# Side-chain requirements of a minibinder against a DUF1697 protein

## The target and its site

The target was a DUF1697 domain-containing protein from Bacteroidota, or possibly one domain of it. Its site comprised an exposed strand edge flanked by helices and loops. A 76-residue minibinder paired its first strand with that edge, supported by its second strand and second helix. Nothing was measured in the laboratory: all structures and outcomes were computed.

Target sequence: MQTFIALLRGINVSGKNLIKMGPLAEVLTMAGLRNVRTYIQSGNIAFESDTKDDGGAGLLIAESIRKEFGFSVPVRVLKQTELKHIRDDNPFIQHHHLPEDKLHLTLISSIPDPDLVQKIAEGVYQPDEFIIRGEAIYLHCPDGYGRTKLTNTFFENKLKVSATTRNWATIVKLCSM

Starting binder: SRDYDGLVFQVRDDRGRRVQVSVIPRRDDGGITDAAIDAAVRRALRRYPFTRASARRVARDIRRALRRFAAAFARR

A model of the two together, with the target as the first chain:
Amino acid sequence: MQTFIALLRGINVSGKNLIKMGPLAEVLTMAGLRNVRTYIQSGNIAFESDTKDDGGAGLLIAESIRKEFGFSVPVRVLKQTELKHIRDDNPFIQHHHLPEDKLHLTLISSIPDPDLVQKIAEGVYQPDEFIIRGEAIYLHCPDGYGRTKLTNTFFENKLKVSATTRNWATIVKLCSM
Amino acid sequence: SRDYDGLVFQVRDDRGRRVQVSVIPRRDDGGITDAAIDAAVRRALRRYPFTRASARRVARDIRRALRRFAAAFARR
């Protein structure tokens, strides 16, 4: 029995893809996920399962949402223990002690191609900073995330991955659920 | 297994201007070598006009930051 975290993309944004968290938890419970808990309306889900297969859980969640709510939602699933390691490995905290309210985490679907990373590193991002470590991109946005170039779409287009971003406080909360 | 895949960060100069520094690992271990630090400093200083004193201060700050990142990325 392990705790998993699921992150949904593009729900409850600008009046589109509206999903209430209570009904979402009920649907996922009926689909076989245990101890389903949600955090805020952006689609942060903790659940328990015997499976070793987070990819299978992601497909189950996406299909359950499509069946019940009628639209397709990208879903990223990972073990809570993996998210804790990612949290603890944030260099902006460990070695530079930056204020956490300006930090974000972007989870990407695969380790990016080094040639694509080189091309984005040649761009201009002041005042924003980022560090790519495997499937985690640590962001520091001193002026807030709303002004950054470093969006999900930016990383998806430039690195040819799927990307999901959450603020740091959300990551910390998910590690304790 | 790489310790990091890419790093983009900023240091401030004497005017408060953000000087961008970008480092991509050249080796599979992901280490930031002294040669990589020197190269990153030279690249950053070419992008903006500096007085000699300001350039030395910015270079020092870049090296300090990169050594901190290198320590964070090192596997022991």

Each mutant was compared with the parent, the best design at that point. Below, residues numbered up to 76 are the binder's, and all higher numbers are the target's.

## The paired strand and its neighbours

The first mutant combined p.Asp3Gly and p.Gln10Val. Asp3, in the opening loop, formed a backbone hydrogen bond with Arg133. Gln10, on the first strand, lay against Gln126, Pro127 and Glu129 and bonded to the Asp128 backbone. With these edits, predicted binding declined sharply. Gly3 only grazed Arg133, and Val10 kept a backbone bond to Glu129 but lost the bond to Asp128. Glutamine's amide probably suited this polar turn, although either edit could have been responsible.

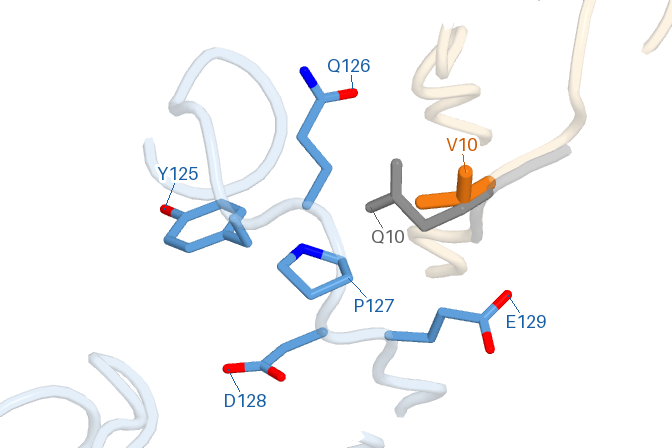
The edit p.Gln10Val near Gln126 to Glu129, with the old side chain gray, the new one orange and target residues blue. Each close-up shows one of several predicted models, with close polar atoms joined by dashes; only those that persist from model to model count as bonds in the text.

Next, p.Asp3Lys revisited the Arg133 contact, while p.Ala72Trp replaced a second-helix residue resting on His95. The pair amounted to a large downgrade in predicted binding. Lys3 kept the backbone bond and Trp72 reached Pro91 and Gln94, but Phe73 left Pro91 and Ile131. The bulky indole may have displaced its neighbour, or lysine may have been unwelcome beside the positive Arg133.

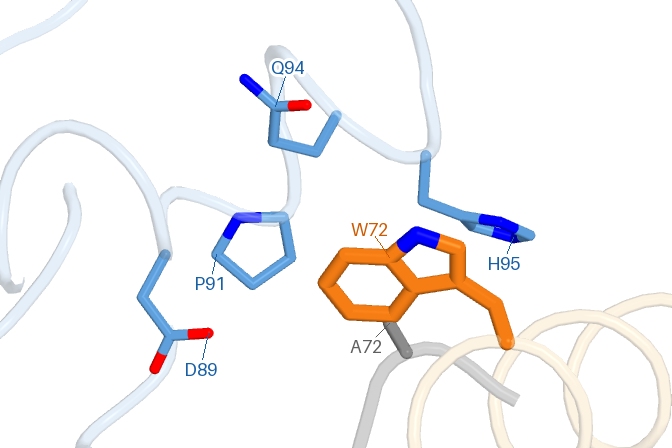
The edit p.Ala72Trp beside Pro91, Gln94 and His95.

The edits p.Gly6Leu and p.Arg26Trp altered a first-strand glycine, whose backbone paired with Ile132, and a loop arginine with no stable target contact. The modelled interface became stronger, and this mutant became the parent. Leu6 retained the pairing and nestled among Val117, Ala121, Phe130 and Ile132. Trp26 met Pro114, and Tyr4 settled against Ile111, Pro112 and Pro114. Covering this nonpolar surface plausibly outweighed the backbone bonds lost at Asp3 and Asp5, though neither edit was tested alone.

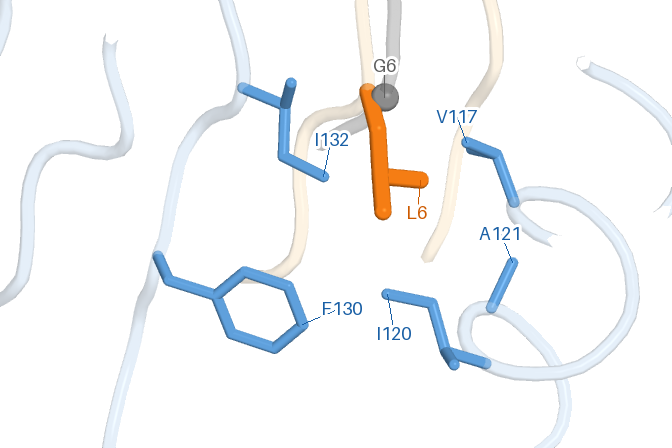
The edit p.Gly6Leu among Val117, Ala121, Phe130 and Ile132.

The combination of p.Gln10Leu and p.Phe73Leu changed the glutamine at the polar turn and a second-helix ring lying on Pro91 and Arg133. It was predicted to reduce affinity greatly. No reliable binding arrangement emerged, so new contacts could not be assigned. Removing an amide and an aromatic face may have weakened two separate anchors at once.

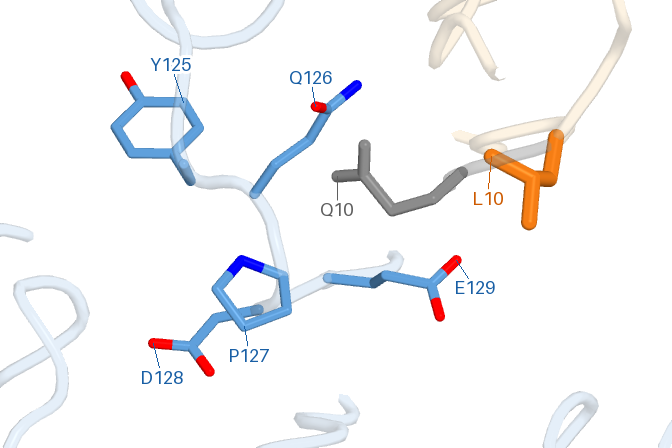
The edit p.Gln10Leu near Gln126 to Glu129.

In p.Asp5Lys with p.Leu6Arg, the residues replaced were a loop aspartate that brushed Ile132 and Arg133 and the leucine in the nonpolar pocket. The prediction was much looser binding, again without a dependable placement. Burying arginine's charge among hydrophobic side chains would be costly, and Lys5 may also have repelled Arg133.

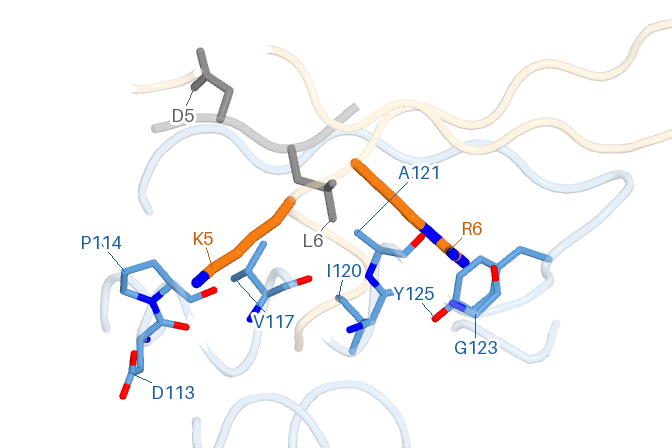
The edits p.Leu6Arg and p.Asp5Lys, overlaid on the parent's pose near Val117, Ile120 and Ala121.

## The second strand and the flanking helices

The edit p.Gln20Asn shortened a second-strand residue bonded to the backbones of Gly123 and Tyr125, and p.Arg27Lys changed a loop residue near the like-charged Arg133. The mutant was classed computationally as affinity-reducing. Asn20 kept the Gly123 bond and touched Val124 but lost Tyr125, while Lys27 made no lasting contact. The shorter amide was probably unable to bridge both backbone sites.

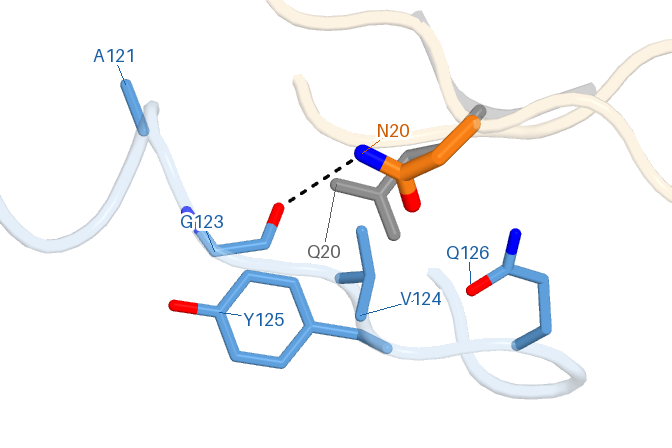
The edit p.Gln20Asn beside Gly123, Val124 and Tyr125.

The edits p.Ile24Phe and p.Ala72Phe replaced a loop residue resting on Val117 and Gln118 and the helical alanine, which now scarcely reached Gln94. Once they were introduced, predicted binding improved, and both were carried forward. Phe24 added Pro114 to its contacts, while Phe72 spread over Asp89, Asn90, Pro91 and Gln94. Arg76 also gained a bond to the Asp88 backbone. The rings probably extended packing on both flanks. Phenylalanine may have fitted position 72 better than tryptophan, but the parents and partner edits differed.

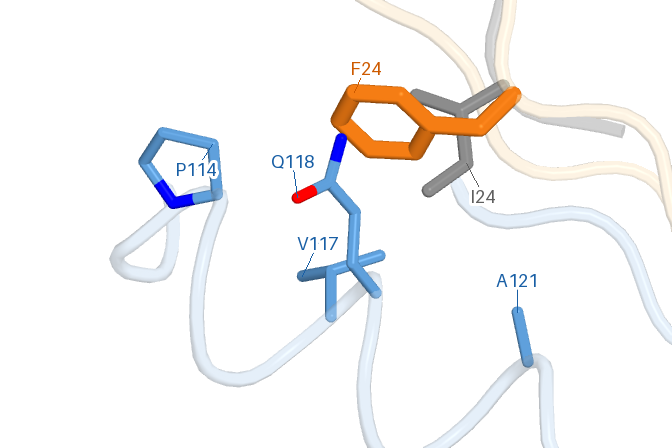
The edit p.Ile24Phe against Pro114, Val117 and Gln118.

Ser22, on the second strand, touched Ala121 and bonded to its backbone, whereas helical Arg68 only skimmed Gln94 and His95. Together, p.Ser22Met and p.Arg68Asn represented a severe downgrade in modelled binding. Met22 still touched Ala121 but lost the hydrogen bond, and Asn68 had no persistent contact. A small hydroxyl likely suited this close approach better than a long nonpolar chain.

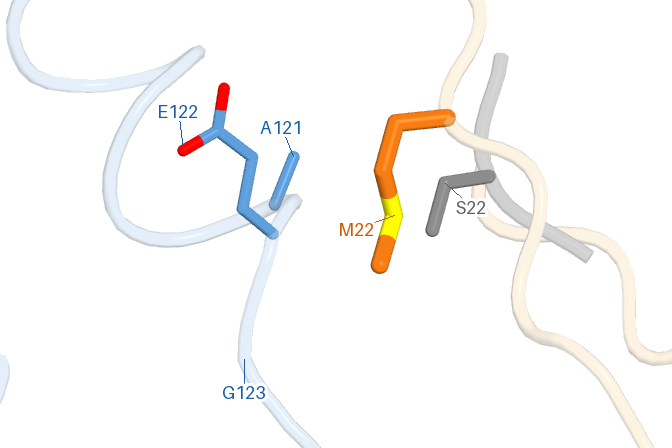
The edit p.Ser22Met beside Ala121, Glu122 and Gly123.

## The loops and rim of the interface

The edit p.Tyr48His altered a loop residue that grazed Gln126, and p.Phe73Glu replaced the ring on Pro91 and Arg133. The computed interface became far weaker. His48 lost contact, Glu73 turned to bond with His95, and Tyr4 abandoned the Pro114 region for Pro91, Ile131 and Arg133. This shift suggested that the phenyl ring had covered a surface that glutamate could not.

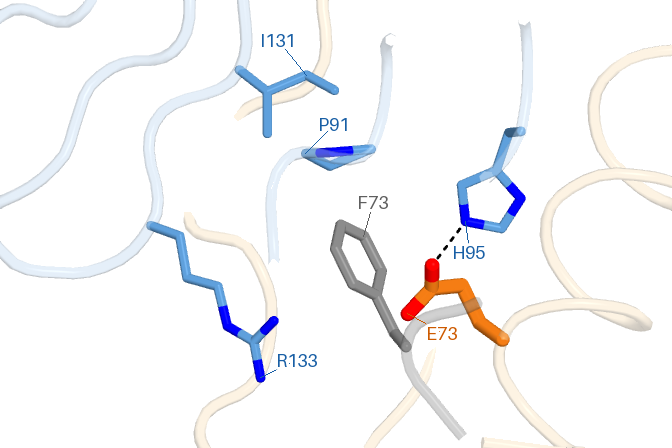
The edit p.Phe73Glu near Pro91, His95, Ile131 and Arg133.

The edits p.Gln10Ser and p.Phe24His changed the glutamine at the polar turn and the ring on Pro114, Val117 and Gln118. Relative to the parent, they were expected to lower affinity. Ser10 retained only the backbone bond to Glu129. His24 traded packing on Pro114 for a bond to its backbone, and Tyr4 lost its hold there. Like valine and leucine, serine lacked the long amide that position 10 appeared to need.

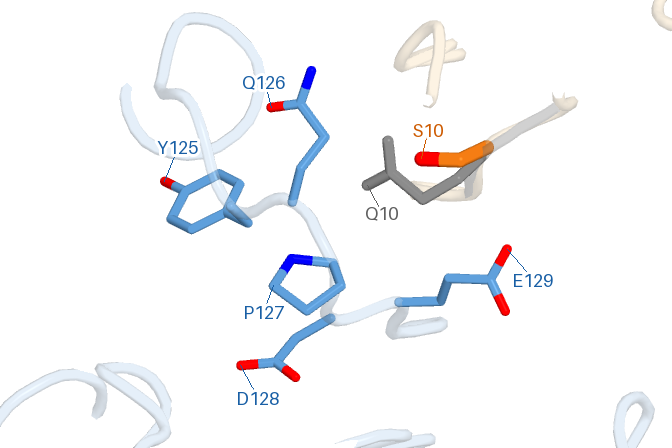
The edit p.Gln10Ser near Gln126 to Glu129.

With p.Trp26Asn and p.Asp61Leu, the edits fell on the indole covering Pro114 and a second-helix residue away from the target. The model indicated much looser binding. Neither new residue engaged the target, and the Tyr4 bond to Pro112 and the Asp5 salt bridge to Arg133 disappeared. Uncovering the proline was a plausible cause, though Leu61 could have affected the binder's own fold.

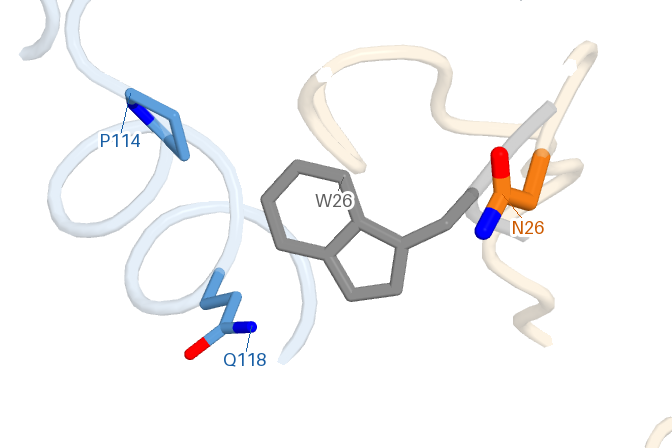
The edit p.Trp26Asn near Pro114 and Gln118.

## The face of the second helix

Helical Ile62 made no regular target contact, while Phe73 spanned Pro91 and Arg133. The mutant carrying p.Ile62Val and p.Phe73Ile fell into the predicted affinity-reducing class. Val62 remained outside the interface, and Ile73 packed and bonded with Arg133 but no longer reached Pro91. A branched chain apparently could not substitute for the flat ring.

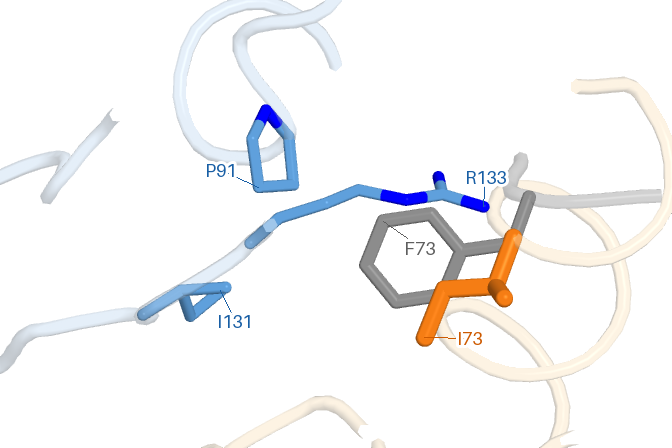
The edit p.Phe73Ile near Pro91, Ile131 and Arg133.

The edit p.Phe9Arg replaced a first-strand ring lying on Glu129, and p.Phe73Asp the ring on Pro91 and Arg133. On their introduction, predicted binding declined. Arg9 formed a salt bridge with Glu129 and contacted Phe92, His96 and Ile131, while Asp73 paired with Arg133. However, Pro91 lost its contact with position 73, Phe69 left Ile131 and Phe72 left Asp89. The new charge pairs probably did not repay the lost packing.

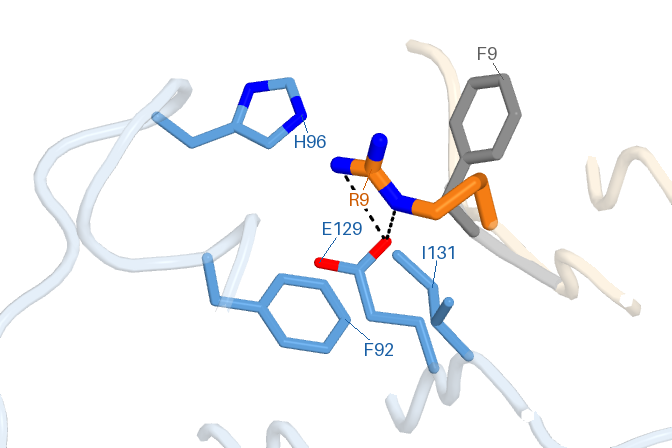
The edit p.Phe9Arg among Phe92, His96, Glu129 and Ile131.

The edits p.Arg68Ala and p.Arg76Val removed the light contact with Gln94 and His95 and a terminal arginine that bonded to the Asp88 backbone and paired with Asp89. They were essentially neutral for predicted binding, and the parent was retained. Neither replacement held on to the target, so these exposed interactions probably contributed little. The tolerance at position 68 also pointed toward Met22 as the earlier liability.

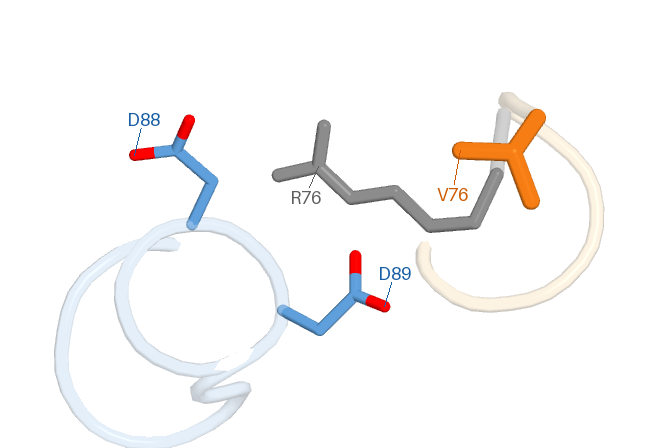
The edit p.Arg76Val beside Asp88 and Asp89.

The edits p.Phe72Gln and p.Phe73Trp changed adjacent rings, one on Asp89, Asn90, Pro91 and Gln94, the other on Pro91 and Arg133. The modelled interface became weaker. Gln72 kept only Pro91 and Gln94. Trp73 added Ile131, but Arg18 lost its bond to Gln126 and Arg27 left Arg133. Reduced coverage at position 72 or crowding at position 73 could each have explained the decline.

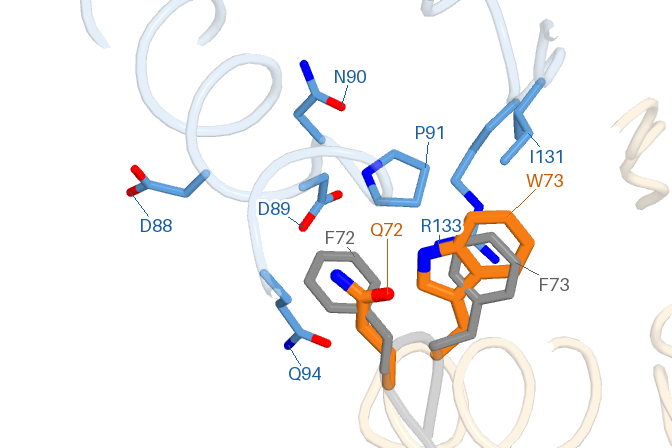
The edits p.Phe72Gln and p.Phe73Trp near Asp89, Pro91, Gln94, Ile131 and Arg133.

## What the target asks of a binder

The best design carried p.Gly6Leu, p.Ile24Phe, p.Arg26Trp and p.Ala72Phe. It was predicted to bind better than the starting design, with a confidently modelled interface.

Final binder: SRDYDLLVFQVRDDRGRRVQVSVFPWRDDGGITDAAIDAAVRRALRRYPFTRASARRVARDIRRALRRFAAFFARR

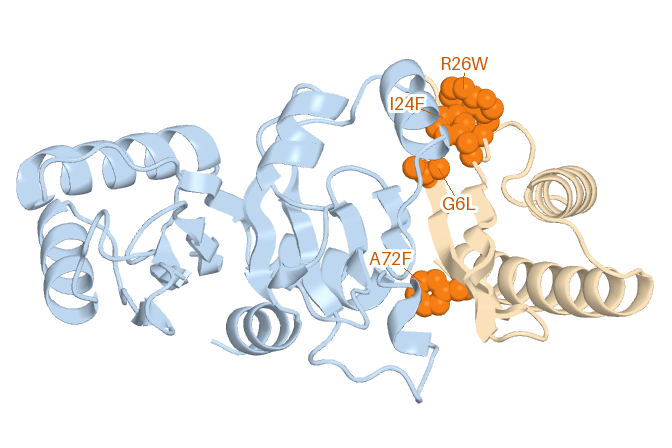
The final complex, with the target pale blue, the binder pale orange and side chains differing from the start as orange spheres.

Because edits came in pairs, individual preferences remained inferences. The predictions favored a strand paired with Phe130 and Ile132, with leucine at position 6 filling the adjacent pocket. They favored aromatic residues at positions 24 and 26 over Pro114, and phenylalanines at 72 and 73 around Pro91. Between these flanks, Gln10, Gln20 and Ser22 supplied polar groups of the proper reach for the target's backbone, whereas the arginines at 68 and 76 appeared dispensable. The predictions disfavored charge in the pocket, shortened or nonpolar replacements for those hydrogen-bonding residues, and exchanging aromatic packing for salt bridges.